User: The target is molybdenum cofactor guanylyltransferase, the enzyme that attaches a guanosine nucleotide to the molybdenum cofactor, and the binder is a 63-residue helical miniprotein. These are the sequences, each numbered from its first residue.
Target: MTALTGVILAGGQGRRMGGQDKGLVLFNGIPLYQHVLQRLRPQVDIVMISANRNLDRYQLSGCTVIPDTLPDYPGPLAGMLSALLAAETEWIAFCSCDTPFVPVDYVDQLWRQREKAPAVWARSAERDHPALALLHRSLAEPLADYLQRGERRLMQFLREQGGHAVQVSQNEAPFRNVNTPEDLGENAE
Starting binder: SVDIDAILAGVKDPWERLRLKIIMRHAIAAATGDSPRARERKRAEYRARGEEKLYYYDDDYDY

Predicted complex (target, then binder):
């Protein structure tokens, strides 16, 4: 039985939300990250939250909150590295806070189809979702090297490590992102 | 220069030693001016030379 850590990526700048902390904006009356938490928690043994502001608010979840440990590195890879370094399990499942409908079995689907790869990510019928990924902690050192070189492209990194996509759903709806006030619209309350 | 291996010699757990080494390497790079900005300039040079297959997903991803 392999223990799994789940990580919610909530450390972005929220540019399309006017700079708001996207994980904390309300979606159907609940902070956006909590929609993801409700779906991710049953799929893993423990959840951590990657966040760089409003740490006290994320801590109300009862999850360990991990700020970026490496200064001034852009993009989700910095949060991923910090989580790989903090996790106590060998395998870590990532999910962005902007996917509130994430499939309730995506971690199991990635796990079953990982083969010998140290990374796998979710694919829907129309596109790849590399922030919905399962990584082995052995990727911490190559990821640190990648960031030190000034690279920041998530899918390029995963492919360089021998990762592959796993088709998780034939539908796009579970992967709907919430990035703008317009996306909140009728669900803002 | 800083001898990270000597500083970490007392750390028995191999994973903990590697974790701390990564953290210390990046802290030293930041303190000595080896910045993400220099790395971004190199990536922009690849794009300008038409070597964009080294360039994936936009840098503006807002997660």
């Amino acid at each position: 039985m392999t223990a799994l850590t789940g990580v919610i990526l909530a450390g972005g700048q929220g540019r399309r939300m006017g700079g708001q902390d996207k994980g904390l904006v309300l979606f159907n009356g609940i902070p956006l990250y909590q929609h993801v938490l409700q779906r991710l928690r049953p799929q893993v043994d423990i959840v951590m939250i990657s966040a760089n502001r409003n740490l006290d608010r994320y801590q109300l979840s009862g999850c360990t909150v991990i700020p970026d440990t490496l200064p001034d590195y852009p993009g989700p890879l910095a949060g991923m590295l910090s989580a790989l370094l903090a996790a106590e399990t060998e395998w870590i499942a990532f999910c962005s806070c902007d996917t509130p409908f994430v499939p309730v079995d995506y971690v199991d689907q990635l796990w079953r189809q990982r083969e010998k790869a140290p990374a796998v990510w979710a694919r829907s019928a129309e596109r790849d979702h590399p922030a919905l990924a399962l990584l082995h902690r052995s990727l911490a050192e190559p990821l640190a090297d990648y960031l030190q070189r000034g690279e920041r492209r998530l899918m390029q990194f995963l492919r360089e490590q021998g990762g592959h996509a796993v088709q998780v759903s034939q539908n796009e709806a579970p992967f709907r992102n919430v990035n703008t006030p317009e996306d909140l619209g009728e669900n803002a309350e | 220069s800083v001898d990270i291996d000597a500083i970490l010699a007392g750390v028995k757990d191999p994973w903990e030693r590697l974790r701390l080494k990564i953290i210390m390497r990046h802290a030293i790079a930041a303190a000595t001016g080896d910045s993400p900005r220099a790395r971004e300039r190199k990536r922009a040079e690849y794009r300008a030379r038409g070597e964009e297959k080294l360039y994936y997903y936009d840098d503006d991803y807002d997660y």
Which part of the target does the binder sit on, and how far can the answers be trusted?

Advisor: The site combines a helical face with loops. L85, A140 and A144 offer nonpolar surface, with E141, D145 and R137 supplying charge around it. Beside them lie the loop residues D72 and Y73, a glycine-rich stretch around G11 and G12, and the polar run from Q148 to R153. In the starting model, binder helix 2 (W15, L18, R19, I22, R25, H26) covers the helical face, helix 3 reaches Y73 and Q148, and the C-terminal tail (Y61, D62, Y63) lies along the glycine-rich loop and P76. Structures and outcomes alike are inferred from a model's predictions, not measured, so whether any of these designs really binds is unknown.

User: Take the first step, Y to I at position 57, in helix 4. How would you classify it: affinity-enhancing, affinity-reducing or neutral?

Advisor: Predicted neutral, so the running best keeps Y57. The tyrosine has no steady contact with the target, while I57 rests against the target's R152. Elsewhere, W15 gains L85 and S35 gains a hydrogen bond to D72, but D62 loses its side-chain bond to the backbone of R16. These gains and losses may roughly offset one another.

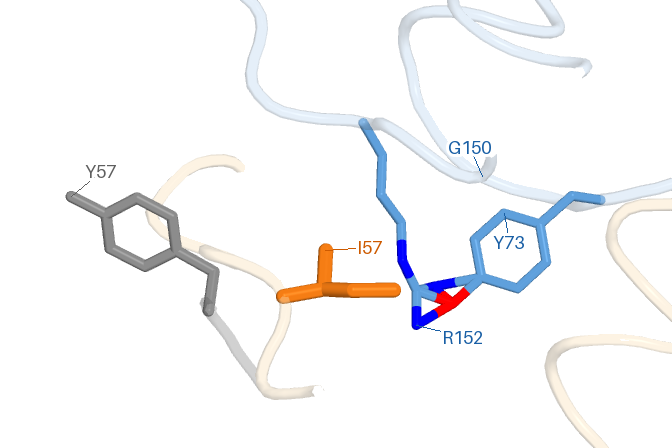
Y to I at position 57, with the old side chain in gray, the new one in orange and the target's Y73, G150 and R152 in blue. In every panel, a dashed line is a polar contact in that particular model; the text counts only contacts that most of the models share.

User: Next is E to D at position 40, in helix 3. Does it improve binding to the target?

Advisor: No, it's predicted to be roughly neutral, and E40 stays. The glutamate makes no steady contact, and the aspartate only grazes the target's P74 and R152. The substitution keeps the negative charge and shortens the side chain, which probably matters little where so little is touched.

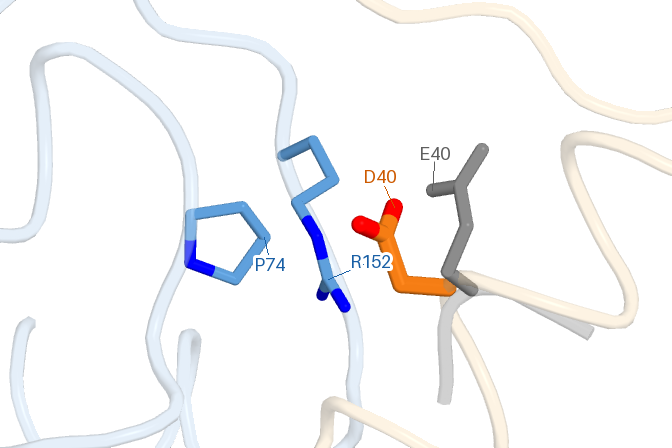
E to D at position 40, shown with the target's P74 and R152.

User: The following step pairs R to M at position 19, in helix 2, with Y to F at position 55, in helix 4. Does the pair make the binder stickier?

Advisor: No, the model expects it to be about equally sticky, and neither substitution is carried forward. R19 starts out lying against the target's L85, whereas Y55 has no steady contact. Neither new side chain is placed reliably, so the contacts can't say what replaces the arginine's. Because the two changes came together, their separate effects are unknown.

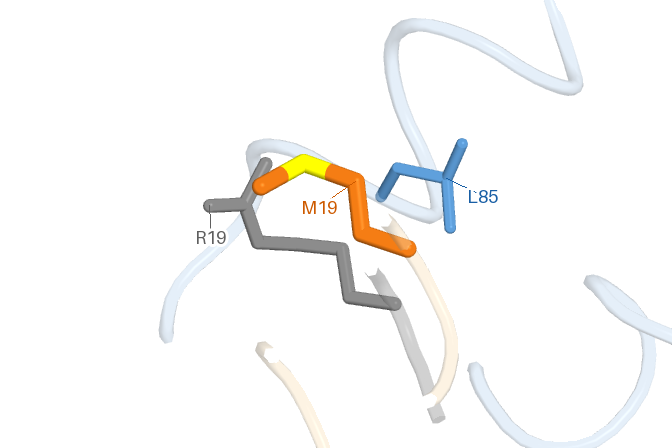
R to M at position 19, shown with the target's L85.

User: Back to position 40, now E to Q. Is that an improvement or a regression over the running best?

Advisor: Neither; it is predicted to perform on par, and E40 remains. This substitution removes the negative charge while keeping a polar side chain of similar size. The glutamate had no steady partner to lose, and the glutamine's position is uncertain. The likeliest reading is that the charge does little work here.

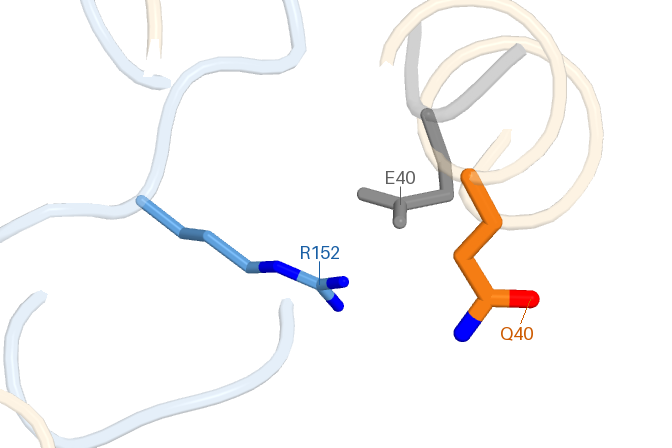
E to Q at position 40, shown with the target's R152.

User: What about A to T at position 29, near the end of helix 2? Enhancing, reducing or neutral?

Advisor: Neutral, by prediction, and A29 is kept. The alanine only brushes the target's Q148. Threonine adds a little bulk and a hydroxyl group, but the model doesn't settle on where they go, so no new contact can be credited to it.

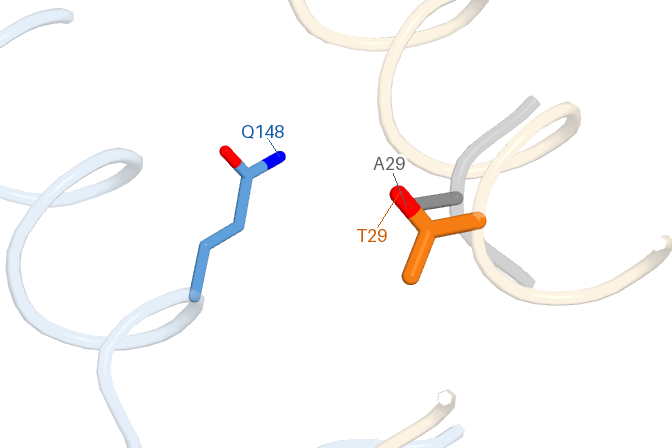
A to T at position 29, shown with the target's Q148.

User: Position 40 again, this time E to I. Does a nonpolar side chain improve binding there?

Advisor: No, it's roughly neutral in the predictions, so E40 stays in the running best. The isoleucine has no reliably modelled position. With acidic, neutral polar and nonpolar side chains all ranking about level at 40, the site appears tolerant, probably because the residue sits at the margin of the interface.

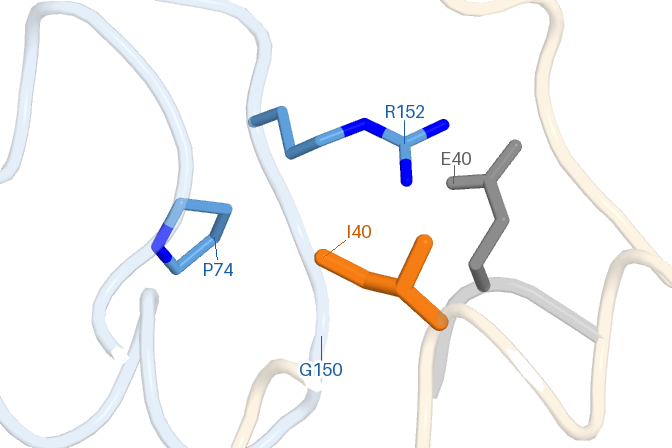
E to I at position 40, shown with the target's P74, G150 and R152.

User: Now H to F at position 26, in helix 2, where the histidine lies against the target's L70 and Y73. Does it make the binder stickier?

Advisor: Yes, much stickier, according to the model, and F26 joins the running best. The phenylalanine keeps L70 and Y73 and adds the target's L81, A144, L147 and Q148. A nonpolar aromatic ring plausibly suits this largely nonpolar pocket better than the more polar histidine. The whole pose shifts as well: W15 now reaches L85, and R25 gains contact with Q148, including a hydrogen bond from its own backbone. The gain therefore can't be pinned on the new ring's contacts alone.

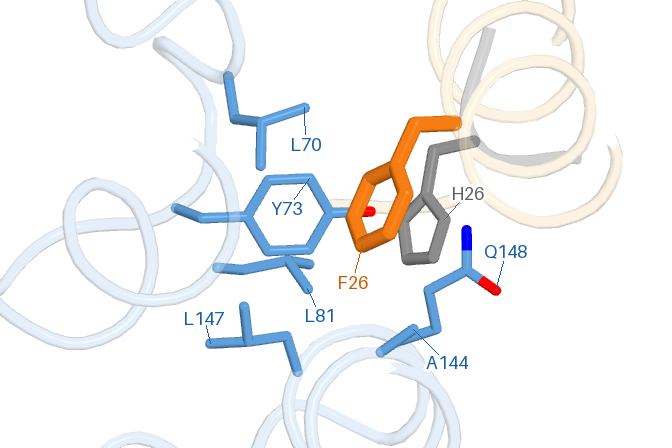
H to F at position 26, shown with the target's L70, Y73, L81, A144, L147 and Q148.

User: With F26 in place, the next step is I to K at position 22, one helical turn earlier. Improvement or regression?

Advisor: A regression, and a large one in the predictions, so I22 stays. The isoleucine lies against the target's L85, A140, E141 and A144, a mostly nonpolar patch. The lysine has no dependable placement. A charged side chain is probably costly to bury among those nonpolar neighbors, and having the acidic E141 nearby evidently doesn't make up for it.

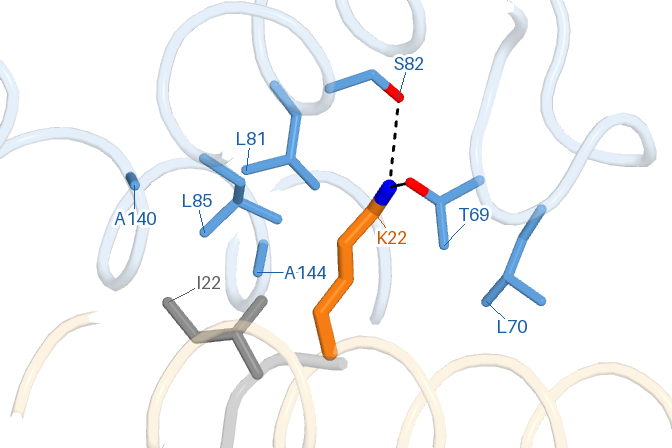
I to K at position 22, shown with the target's T69, L70, L81, S82, L85, A140 and A144.

User: Then W to Y at position 15, in helix 2, comes together with L to K at position 54, in helix 4. How would you classify that pair?

Advisor: Affinity-reducing, by prediction, and both original residues are kept. W15 spans the target's L85, R137 and A140, while Y15 holds only R137. L54 merely grazed R153, and K54 has no steady contact. R25 also loses Q148, though the tail picks up some hydrogen bonds. The smaller aromatic surface of tyrosine may be part of the cost, but the pairing leaves the blame unassigned.

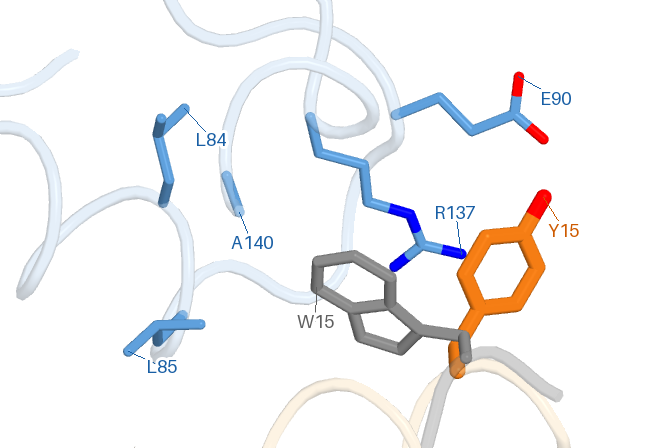
W to Y at position 15, shown with the target's L84, L85, E90, R137 and A140.

User: Next, A to E at position 38, in helix 3, where the alanine sits against the target's R149. Does a negative charge there improve binding?

Advisor: No, the prediction is roughly neutral, and A38 stays. One might expect an acid to pair with R149, yet E38 makes no steady contact with the target at all. R25 loses Q148 and S35 loses its hydrogen bond to Y73, while P36 gains contact with Y73. Opposite charges nearby don't guarantee a salt bridge.

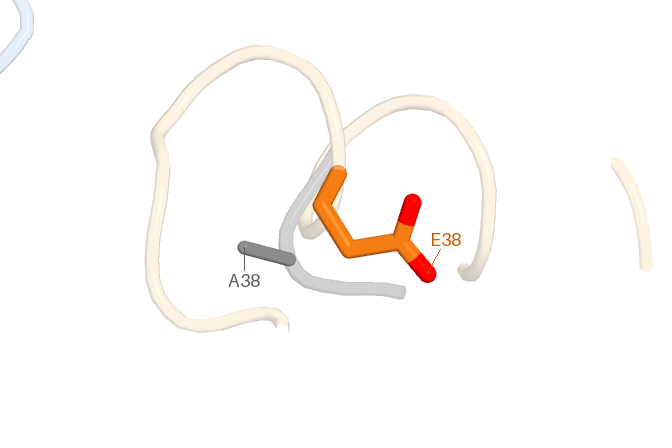
A to E at position 38, with the old binder laid onto the new pose and no target residue close enough to be drawn.

User: And Y to H at position 46, also in helix 3? Does it make the binder stickier?

Advisor: No, about equally sticky, as far as the model can tell, so Y46 is retained. The tyrosine hydrogen-bonds to the target's E151 and lies against R153; the histidine keeps neither. Yet the ranking hardly moves. S35 picks up a hydrogen bond to D72, and P36 touches Y73 and G150, which may compensate, although R25 again loses Q148.

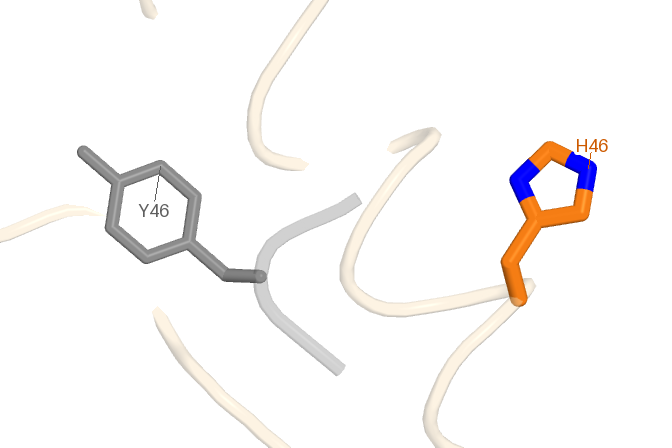
Y to H at position 46, with the old binder laid onto the new pose and no target residue close enough to be drawn.

User: What about L to V at position 18, in helix 2? Is it an improvement or a regression over the running best?

Advisor: Neither; it is expected to perform on par, and L18 stays. The leucine rests against the target's E141, and the shorter valine only skims it. Both are nonpolar, and a single contact with a charged residue probably gives either one little to gain or lose.

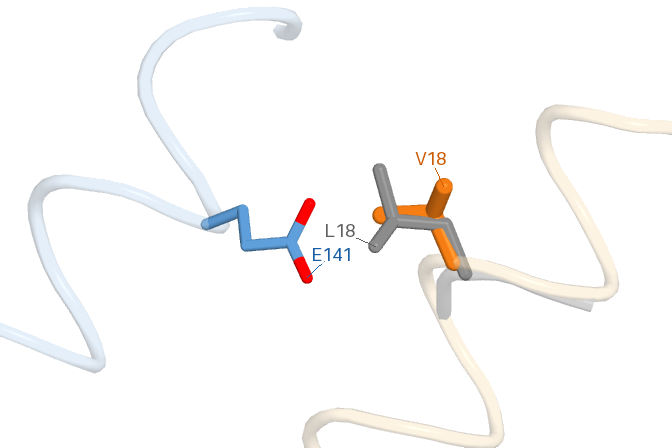
L to V at position 18, shown with the target's E141.

User: Then D to E at position 34, at the start of helix 3. Enhancing, reducing or neutral?

Advisor: Affinity-enhancing, by prediction, and a plain gain, so E34 joins F26 in the running best. The contacts don't explain it. Neither acid touches the target steadily, and the charge is unchanged. Elsewhere, the backbone of L54 gains a hydrogen bond to R153, while A38 loses R149. An effect within the binder itself is possible, but nothing here shows one.

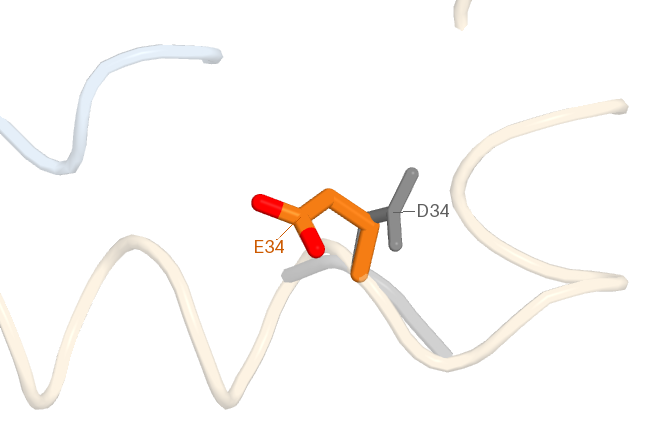
D to E at position 34, with no target residue close enough to be drawn.

User: The next step joins P to R at position 36, in helix 3, with D to N at position 62, in the C-terminal tail. Does the pair improve binding?

Advisor: Yes, it's predicted to be better, and both R36 and N62 are carried forward. The reason isn't clear from the contacts. Position 36 has no steady contact before or after. D62 gives up a hydrogen bond from its backbone to the target's K22, and N62 only grazes R16. A38 regains R149, but S35 and L54 each lose a hydrogen bond. Nothing separates the two substitutions, so the gain belongs to the pair.

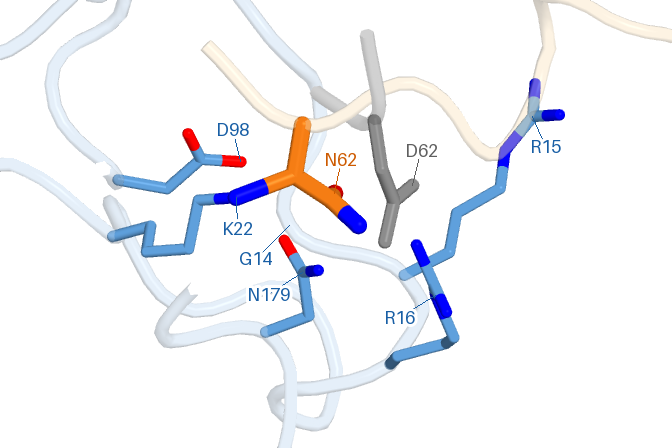
D to N at position 62, shown with the target's G14, R15, R16, K22, D98 and N179.

User: Position 19 returns, now as R to K. Does that make the binder stickier?

Advisor: No, about equally sticky in the predictions, and R19 is kept. The lysine still lies against the target's L85 and adds a side-chain hydrogen bond to that residue's backbone. The binder's K21 also gains a salt bridge with E141. Since both residues at 19 are long and positively charged, a similar result is unsurprising, though the extra bonds bring no visible benefit.

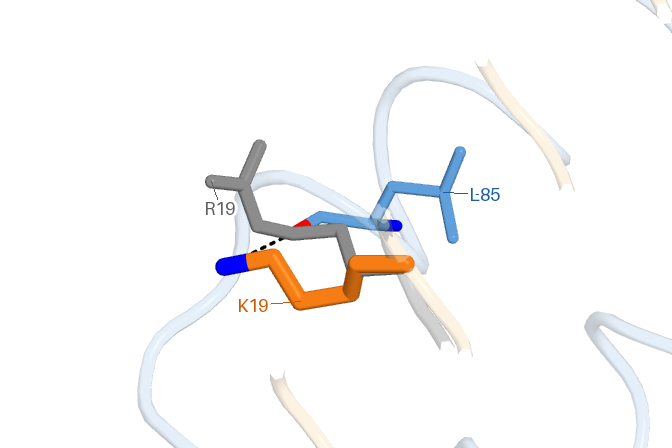
R to K at position 19, shown with the target's L85.

User: Position 29 comes back too, with A to I. Improvement or regression?

Advisor: A regression, in the model's view, so A29 stays. The isoleucine actually gains firmer contact with the target's Q148. In exchange, R25 loses its backbone hydrogen bond to that same Q148, and A38 loses R149. The larger side chain may be crowding its surroundings. Threonine, a smaller addition, ranked level here, but that was before F26 arrived, so the comparison is loose.

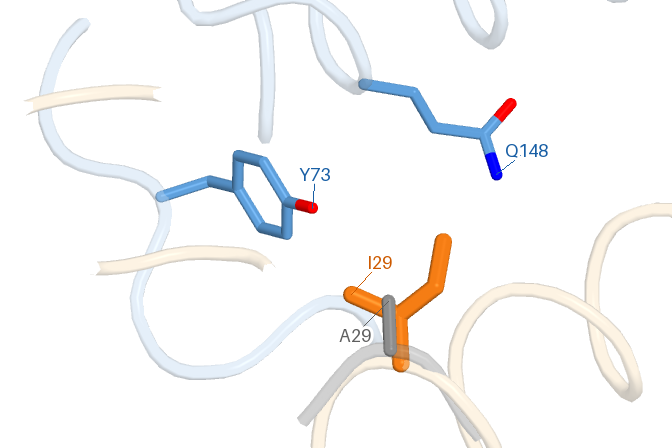
A to I at position 29, shown with the target's Y73 and Q148.

User: How about I to W at position 23, in helix 2? How would you classify it?

Advisor: Neutral, by prediction, and I23 remains. The isoleucine just reaches the target's L85, and the much larger tryptophan just reaches T69 instead. R19 gains a side-chain hydrogen bond to the backbone of L85. Extra aromatic surface probably helps only where the target offers something to cover, and here it finds little.

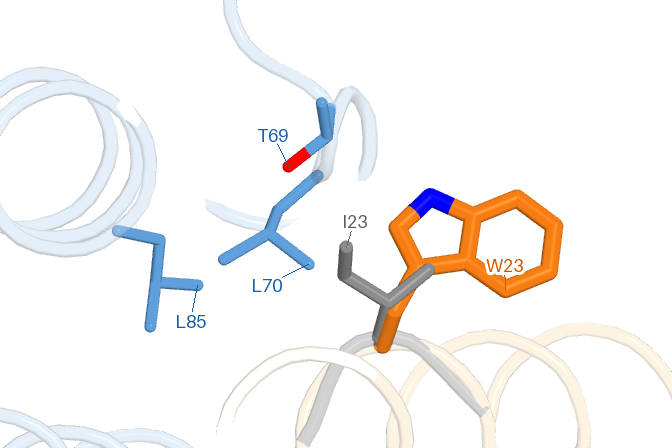
I to W at position 23, shown with the target's T69, L70 and L85.

User: And R to I at position 39, in helix 3? Does it improve binding to the target?

Advisor: No, it's roughly neutral in the predictions, and R39 stays. The arginine hydrogen-bonds to the backbone of the target's D72 and lies against D72 and Y73. The isoleucine keeps only Y73. S35 takes up contact with D72 and a hydrogen bond to Y73, which may cover part of the loss, while A38 gives up R149.

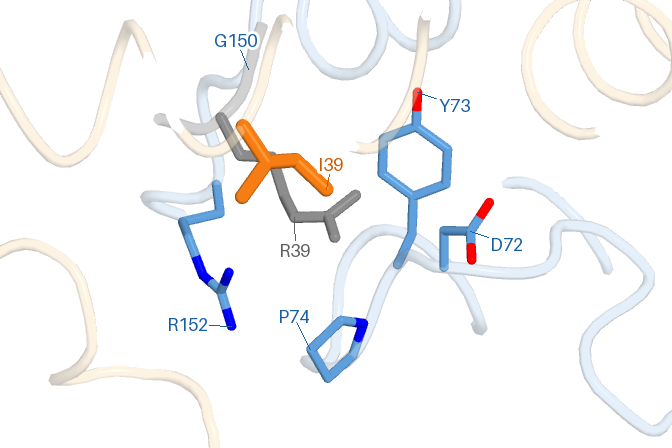
R to I at position 39, shown with the target's D72, Y73, P74, G150 and R152.

User: Where does that leave the best design, and what does this target want from a binder?

Advisor: The overall best carries four substitutions: H to F at position 26, D to E at 34, P to R at 36 and D to N at 62. It is predicted to be far better than the start, and its modelled interface is confident.
Final binder: SVDIDAILAGVKDPWERLRLKIIMRFAIAAATGESRRARERKRAEYRARGEEKLYYYDDDYNY

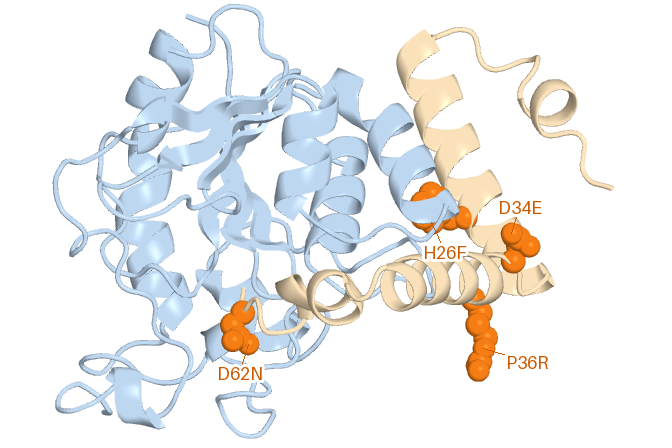
The whole final complex, with the target in pale blue, the binder in pale orange and the side chains that differ from the start as orange spheres.

The predictions favor a nonpolar ridge along binder helix 2. Position 26 wants a nonpolar aromatic side chain to fill the pocket formed by the target's L70, Y73, L81, A144 and L147; phenylalanine clearly outranks histidine there. Position 22 wants a nonpolar side chain against L85, A140 and A144, and lysine is the substitution to avoid most. Position 15 seems to want the breadth of tryptophan, though tyrosine was only tried alongside a change at 54. Position 29 is best left small, since isoleucine ranks worse even while touching Q148 more.

Around that ridge, polar and charged side chains suit the target's rim. In the final model, R25 pairs with D145 and bonds to Q148, K42 pairs with E151, and D59 pairs with R152. The tail adds Y61 against P76, and Y63 along G11, G12 and G75. Those residues were never varied, so their importance is inferred from contacts alone.

Other positions look forgiving. Position 40 accepts acidic, polar or nonpolar side chains; 19 accepts lysine, and methionine in a pair; and single substitutions at 18, 23, 38, 39, 46 and 57 rank about level, even where a hydrogen bond disappears. Glutamate at 34 is favored for reasons the contacts don't reveal, and arginine at 36 with asparagine at 62 is favored only as a pair.

The broader lesson is to match nonpolar surface with nonpolar side chains first, keep charge out of that patch, and not to assume that one more contact means a better prediction.